The target is a bacterial glycosyltransferase 2-like domain-containing protein.

Target sequence: MLNAAAVIPTYNERENIGQLLERIYACVPDLHVWIVDDNSPDGTGNYAEQLRSQYPGRLFVIHRERKTGFGQACIEGFSRTLAAGYDYILQMDADLSHDPQCIPGFLKEVRSCDLVIGSRYVGGIRIMGWALWRLILSSAGTWYVRRVTGMRLTDTTTGYLCWRALALKVIGIDRLFSNGYLFLVELKYKAFRQGLRIREIPIVFYERRFGRSKLDWNIVLEALVGVFRLRLTR

Starting minibinder sequence: DDDDDEDDEEIIEEIKKLFKKILKDPKEEFEEEEEEIEEMEENGEDTTEEEEKFDEAAETRMDQVLATIADEIEEFLEKREEEEEQ

Predicted structure:
Amino acid sequence: MLNAAAVIPTYNERENIGQLLERIYACVPDLHVWIVDDNSPDGTGNYAEQLRSQYPGRLFVIHRERKTGFGQACIEGFSRTLAAGYDYILQMDADLSHDPQCIPGFLKEVRSCDLVIGSRYVGGIRIMGWALWRLILSSAGTWYVRRVTGMRLTDTTTGYLCWRALALKVIGIDRLFSNGYLFLVELKYKAFRQGLRIREIPIVFYERRFGRSKLDWNIVLEALVGVFRLRLTR
Amino acid sequence: DDDDDEDDEEIIEEIKKLFKKILKDPKEEFEEEEEEIEEMEENGEDTTEEEEKFDEAAETRMDQVLATIADEIEEFLEKREEEEEQ
Repeated sequence: MLNAAAVIPTYNERENIGQLLERIYACVPDLHVWIVDDNSPDGTGNYAEQLRSQYPGRLFVIHRERKTGFGQACIEGFSRTLAAGYDYILQMDADLSHDPQCIPGFLKEVRSCDLVIGSRYVGGIRIMGWALWRLILSSAGTWYVRRVTGMRLTDTTTGYLCWRALALKVIGIDRLFSNGYLFLVELKYKAFRQGLRIREIPIVFYERRFGRSKLDWNIVLEALVGVFRLRLTR
Repeated sequence: DDDDDEDDEEIIEEIKKLFKKILKDPKEEFEEEEEEIEEMEENGEDTTEEEEKFDEAAETRMDQVLATIADEIEEFLEKREEEEEQ
């Protein structure tokens, strides 16, 4: 088994975390998993702590003292796993949208590069349950990021990543400032700017939302401005 | 390391105003069309054709909007590079 840890930020994922861990350990029994709970009011962190007895020596839980957002929870997870001496750091979401069966592929590929990105788009579109127009807008968003930043990636917003630990040190995780999925773009942009070896592998993405949702134009505006901000800071 | 945070924030505010202006008409058009579809659903009408039309228009209009935004950013960055070389 590679010396690897998964960092999984959580906020209000009580209903998902048990099933997620079962599926992860069915695919990769010896993987170390670090849950970084962002002070969930629904008891996610406490429930994850109770689950540790089922996975002795393999499950770790970090309890954030206050809700800080996805990016800051990720940064603490990166910091703690780097300090613990893992050679490879996997990053994935807790909401069951990321298929744990993809984890072995990440761990295989990262041995020969610095960052492996799970792409929803490389090798064909693999998104379940999205409305067609949301898919169209997501593709346009990726096109915009590629145009503005110069990155030649197919999926600039995915949170399913695997890092060589040295790569995380090189990009300077203590200087990351973005929130939400813009944080994910920032991570990849920093890796790109540092000339790191980046590889994409195909994943299947499961959308769990019901019904048609309206486009949130404030989020669109913030994303466009945020990507421009990244380019401006070089 | 970026020591020009105050200048960058002023530029970001100008860019944000520009993006808001570019997005205004597409936003209003999408919201109006969404309201029409919602009214049809409340009346028990079949919305399939209208939803397909909305999806097709969304692709075209968002491509045009993003192309406009990308052109504005490219022009801004070229001007900034010229000023830094002087």

All structures here are computed models, and every effect on binding is a prediction drawn from them rather than a measurement.

## Step 1: K27Y+F54E+M62F

In the starting binder, K27 rests on target W217, F54 on target W133 and R212, and M62 on target L137 and W217. Relative to this first incumbent, the changes are predicted to disfavor complex formation. Y27 and F62 both reach target L215, but E54 gives up W133 for a salt bridge with R212. The lost aromatic packing may outweigh the gains, and the starting design stays.

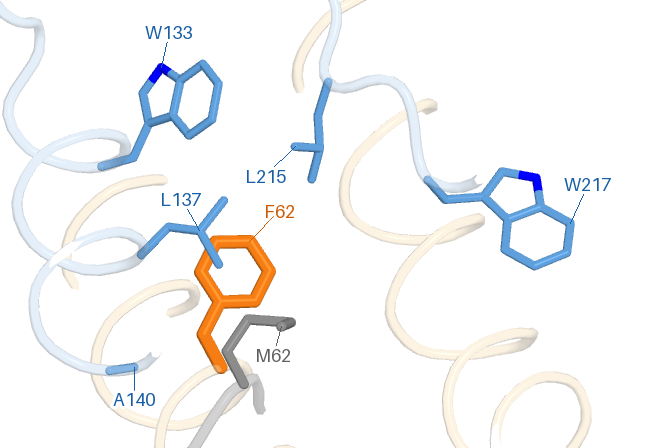
M62F is shown near target L137, L215 and W217, with the old side chain gray, the new one orange and target residues blue. The close-ups each come from a single predicted structure, whose polar contacts are dashed; the discussion ignores those that don't recur across predictions.

## Step 2: E32A+D63F+K79R

Binder D63 only grazes target A140, while E32 and K79 make no lasting contact. The set is a predicted upgrade to binding and becomes the incumbent. F63 lies against target A140 and W143, a nonpolar surface that should suit a ring better than a carboxylate. A32 and R79 remain off the interface, so F63 is the likeliest contributor, although it is not tested alone.

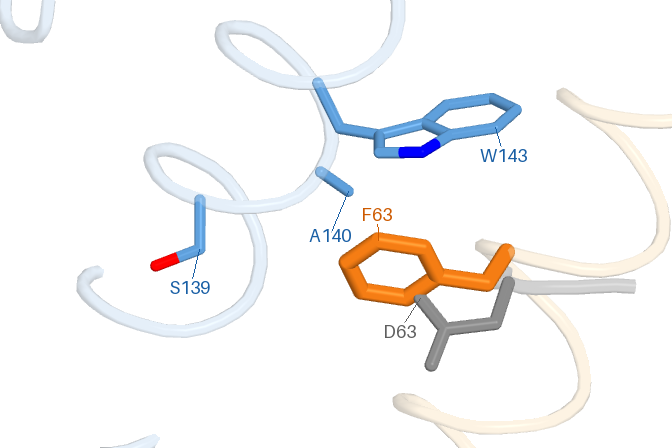
D63F is shown beside target S139, A140 and W143.

## Step 3: L23I+A58S+D71S

Binder L23 touches target L221 and L224, A58 touches target W133, and D71 pairs with target R147. Introducing these changes lowers the predicted affinity, so they are dropped. I23 shifts to target W217, S58 merely brushes target I136, and S71 loses the salt bridge. Both poorer packing and the missing charge pair could contribute.

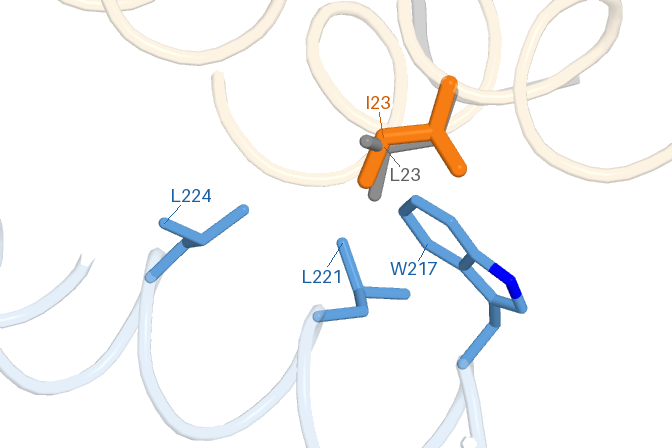
L23I is shown with target W217, L221 and L224.

## Step 4: F19H+F54Y+A58F

Binder F19 sits on target L224 and V225, while F54 and A58 share target W133. The combination greatly hurts modeled binding, and the incumbent stands. H19 keeps L224 and hydrogen-bonds to target Y144 but loses V225. Y54 leaves W133, whereas F58 holds it and adds target L215. Placing polar groups on hydrophobic surfaces plausibly accounts for the cost.

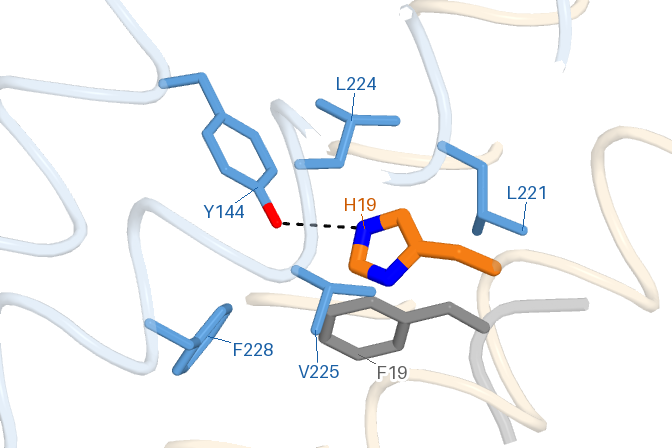
F19H is shown among target Y144, L224 and V225.

## Step 5: F30N+I69F+R80K

Binder F30, I69 and R80 contact target W217, Y144 and L232, respectively. If the binder acquires these changes, the complex is expected to be much less stable, so none is kept. N30 scarcely reaches W217, F69 moves to target L224, and K80 disengages. The tryptophan probably loses useful cover, and a ring at 69 may be too bulky.

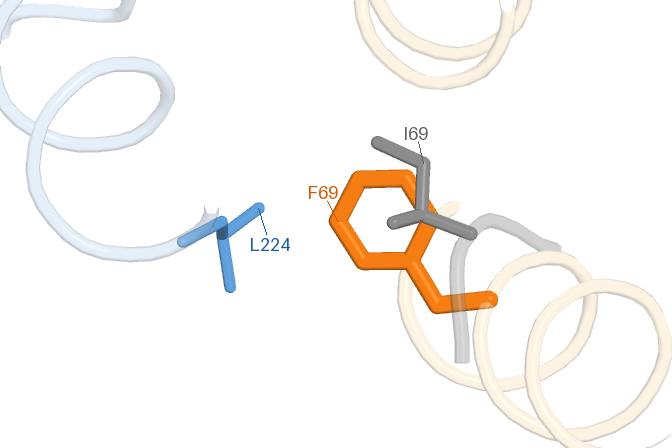
I69F is shown near target L224, with the old binder superimposed on the new pose.

## Step 6: I11V+E34D+A67L

Binder I11 meets target F228 and L232, E34 skims target K214 and L215, and A67 meets target W143. Relative to the incumbent, which stays, the changes seem in the model to strongly disfavor complex formation. V11 and L67 keep their partners, D34 pairs with target R212, and binder F63 loses target A140. These modest shifts do not explain so large a decline.

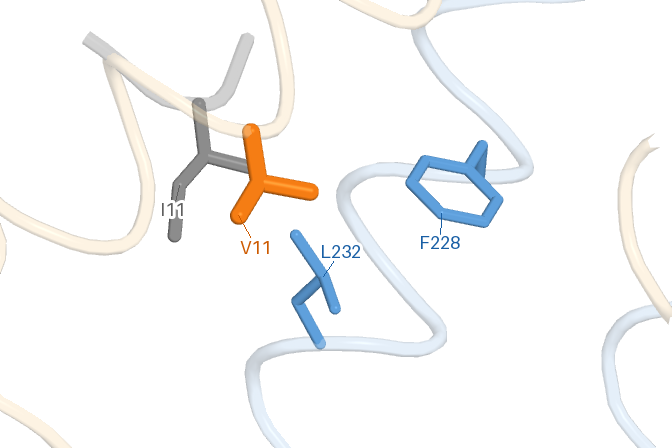
I11V is shown against target F228 and L232.

## Step 7: L23Q+E34R+E74K

Binder L23 lies on target L221 and L224, while E34 lightly touches target K214 and L215, and E74 target R147. The set amounts to a large predicted downgrade and is discarded. The model cannot place this binder reliably, so its contacts are unknown. A polar amide facing leucines and positive charges facing basic residues are both plausible liabilities.

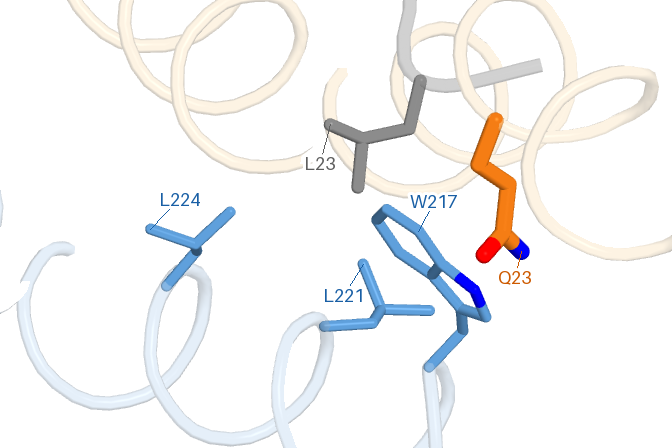
L23Q is shown with target W217, L221 and L224.

## Step 8: K16Q+K27T+E31A

Binder K16 runs along target L221 and V225 and pairs with target E222, while K27 and E31 touch target W217. Introducing the changes sharply lowers computed affinity, leaving the incumbent in place. Q16 retains only V225, and T27 stays on W217 while A31 leaves it. Losing a salt bridge together with the packing of longer side chains may be responsible.

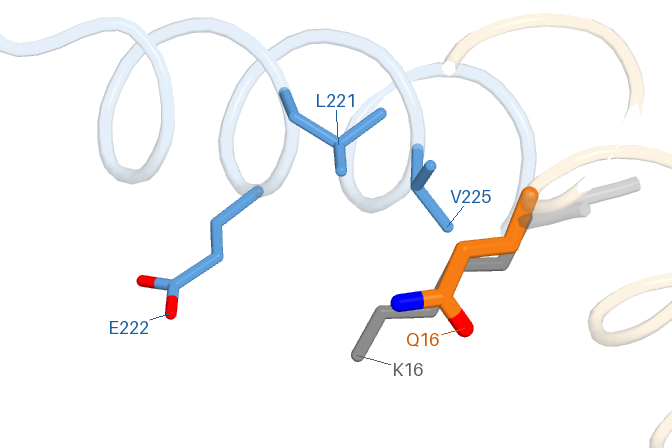
K16Q is shown beside target L221, E222 and V225.

## Step 9: F54A+A58V+I69V

Binder F54 and A58 lean on target W133, and I69 on target Y144. These changes hurt predicted binding and are set aside. V69 keeps Y144, and binder E34 gains a salt bridge with target R212, but neither A54 nor V58 holds W133. As in step 1, a charge pair seems a poor substitute for packing against this tryptophan.

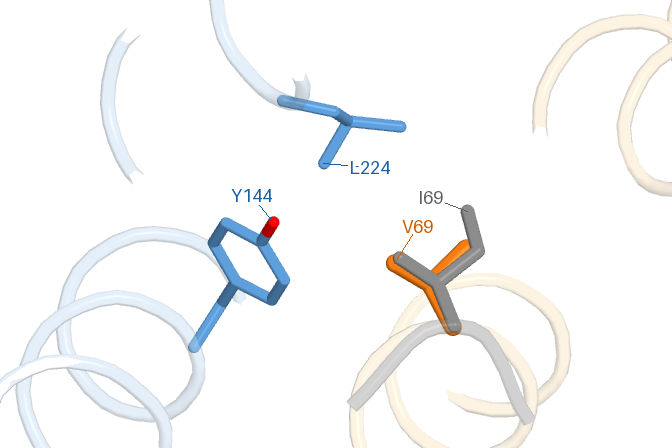
I69V is shown near target Y144 and L224.

## Step 10: K16H+K27F+E34I

Binder K16 engages target L221, E222 and V225, K27 rests on target W217, and E34 grazes target K214 and L215. With these changes the complex is expected to be less stable, and the incumbent remains. F27 adds target V220, and I34 settles on target W133 and L215. However, H16 makes a hydrogen bond to E222 in place of the salt bridge, and binder E38 loses its pairing with K214. The electrostatic losses may exceed the packing gains.

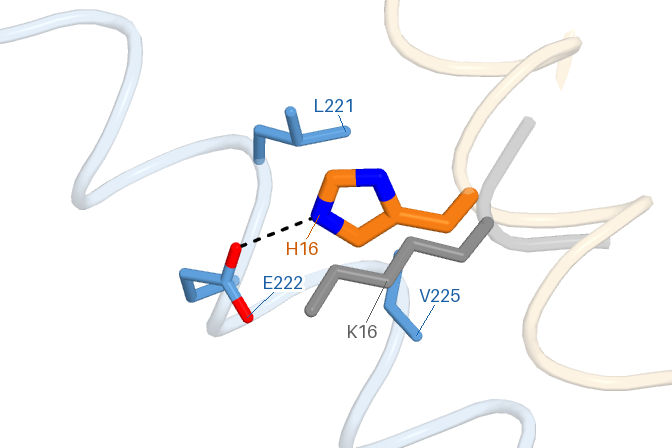
K16H is shown with target L221, E222 and V225.

## Step 11: I12T+L18K+R80Q

Binder I12 contacts target F228, R229 and L232, R80 also contacts L232, and L18 has no steady partner. Relative to the incumbent, the changes leave predicted complex formation about the same and are not adopted. T12 only brushes target V225 and R229, K18 and Q80 are unengaged, and binder E9 loses its salt bridge with R229. This end of the interface appears tolerant of these losses.

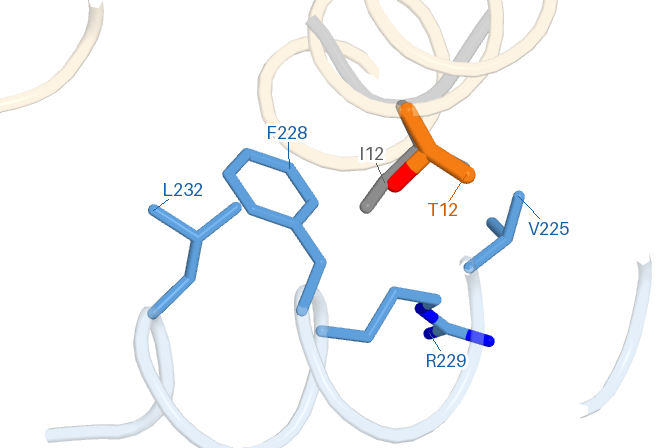
I12T is shown among target V225, F228, R229 and L232.

## Step 12: E34F+E35D+A58F

Binder E34 skims target K214 and L215, E35 makes no lasting contact, and A58 touches target W133. The set counts as a computed upgrade to binding and becomes the incumbent. F58 spans target W133, I136, L137 and L215, F34 joins it on W133, and D35 replaces binder E38 as the partner of K214. Fuller coverage of this hydrophobic patch probably helps. A58F also appears in step 4, which suggests that the decline there depends on its companions.

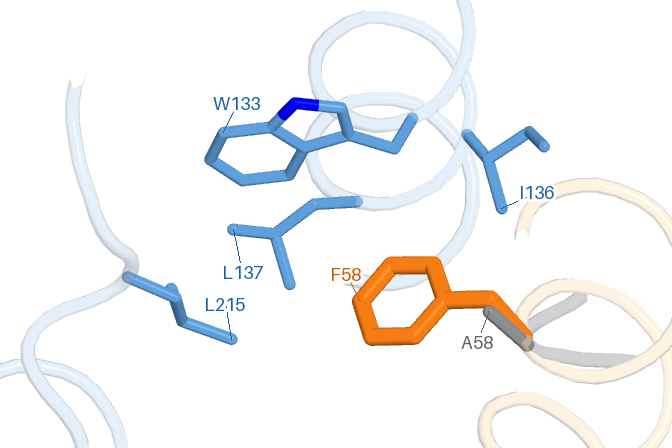
A58F is shown among target W133, I136, L137 and L215.

## Step 13: F34L+F58M+L77Q

Binder F34 and F58 cover the patch around target W133, and L77 lies along target R231. The changes severely hurt modeled binding and are rejected. L34 turns to target K214, while M58 and Q77 keep only glancing contacts. Broad, rigid rings apparently fill the patch better than aliphatic chains, although the polar Q77 may share the blame.

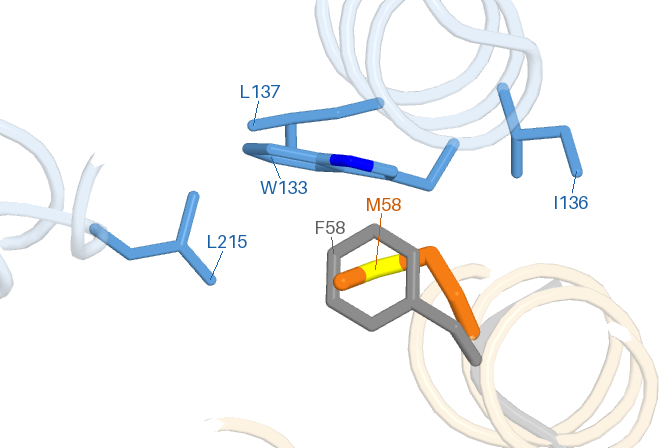
F58M is shown with target W133, I136, L137 and L215.

## Step 14: K27Q+E31Q+L77M

Binder K27 and E31 both touch target W217, and L77 touches target R231. Should the binder acquire these changes, the complex is expected to be about as stable as before, so the incumbent is retained. Q27 and M77 preserve their contacts, and Q31 hydrogen-bonds to W217, although binder F30 slips off it. Length may matter more than charge at 27 and 31.

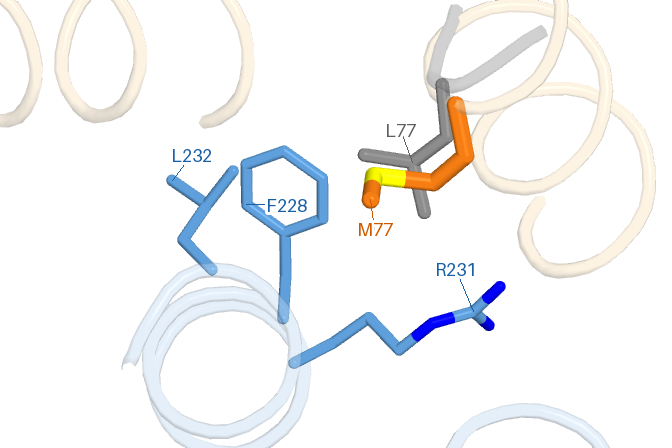
L77M is shown near target F228, R231 and L232.

## Step 15: E51P+F63N+L66N

Binder E51 pairs with target R212, F63 covers target S139, A140 and W143, and L66 meets target A140, W143, Y144 and L224. Relative to the incumbent, the changes are predicted to strongly disfavor complex formation and are dropped. P51 and N63 lose contact, and N66 keeps only W143. The amides probably dismantle the hydrophobic center, and proline may also distort the binder's second helix.

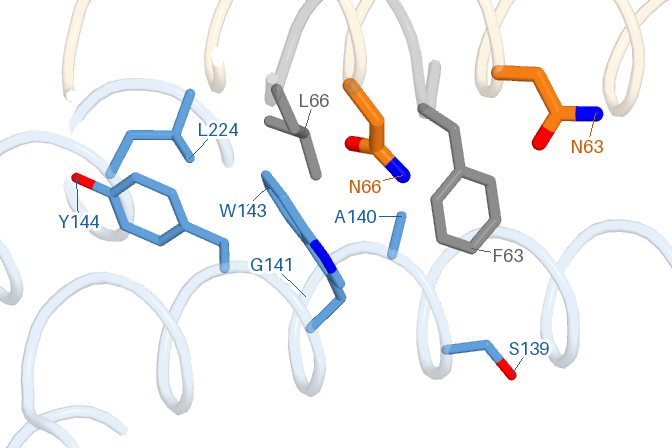
L66N and F63N are shown with target A140, W143, Y144 and L224.

## Step 16: I15V+D55N+L66F

Binder I15 touches target F228, D55 touches target L132, and L66 sits among target A140, W143, Y144 and L224. The set is a predicted upgrade to binding and becomes the incumbent. V15 keeps F228, and N55 adds target I136. F66 trades W143 for target L137, G141 and V220. Its ring likely fills more of the space between two target helices, where the small A140 and G141 leave room.

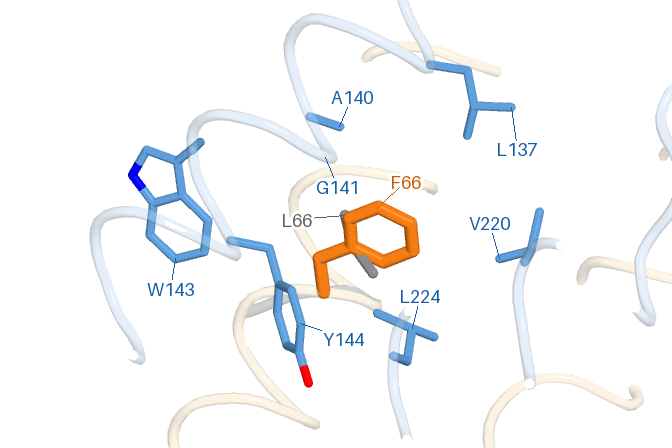
L66F is shown among target L137, A140, G141, Y144, V220 and L224.

## Step 17: F19Y+E41Q+F66L

Binder F19 rests on target L224 and V225, E41 pairs with target R212, and F66 bridges the two target helices. Introducing the changes lowers predicted affinity, and the incumbent holds. Y19 keeps its partners, Q41 loses the salt bridge, and L66 returns to its earlier, narrower footprint. This is consistent with a preference for a ring at 66 but does not isolate it.

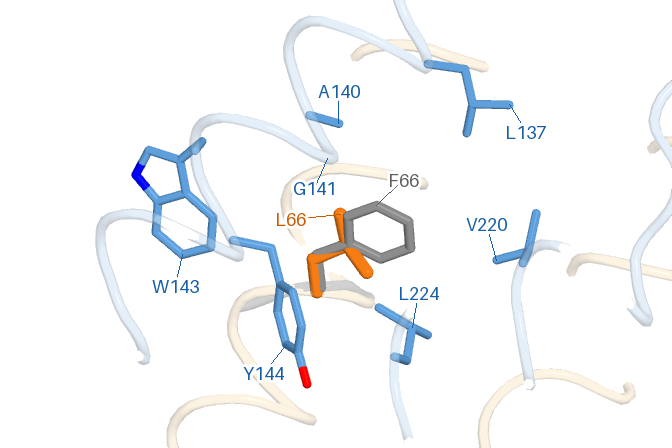
F66L is shown with target L137, A140, W143, Y144, V220 and L224.

## The resulting design and the target's preferences

The best design overall carries E32A+D63F+K79R, E34F+E35D+A58F and I15V+D55N+L66F. It is predicted to bind far better than the starting design, and its interface is modeled with confidence.

Final sequence: DDDDDEDDEEIIEEVKKLFKKILKDPKEEFEAEFDEIEEMEENGEDTTEEEEKFNEAFETRMFQVFATIADEIEEFLERREEEEEQ

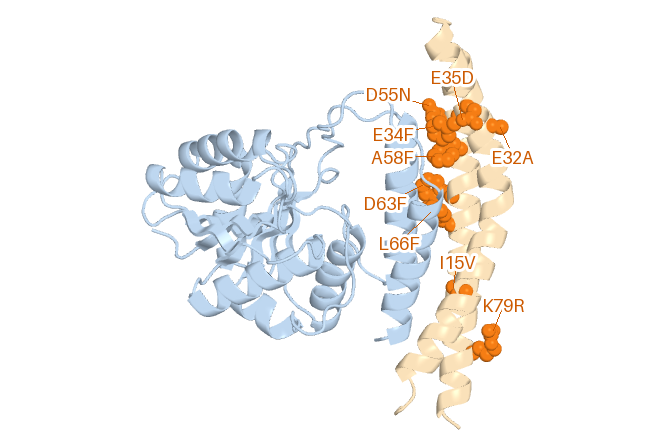
The final complex is shown with the target pale blue, the binder pale orange and side chains that differ from the start as orange spheres.

The predictions favor a broad hydrophobic face on the binder's two helices, although grouped changes make each positional preference an inference. Phenylalanines at binder positions 34, 54 and 58 surround target W133, another at 63 covers target A140 and W143, and one at 66 reaches between the target helices. Binder F19 and L23 suit the aliphatic surface around target L224, F30 suits target W217, and I69 suits target Y144.

Around this core, the models favor complementary charges: binder K16 opposite target E222, and acidic residues facing target R147, R212 and K214. They tolerate glutamine at binder positions 27 and 31, threonine at 12 and methionine at 77. They argue against polar replacements at 19, 23, 30, 54, 58, 63 and 66, against resizing I69 or exchanging the core rings for aliphatic chains, and against positive charges at 34 and 74, beside the target's basic residues.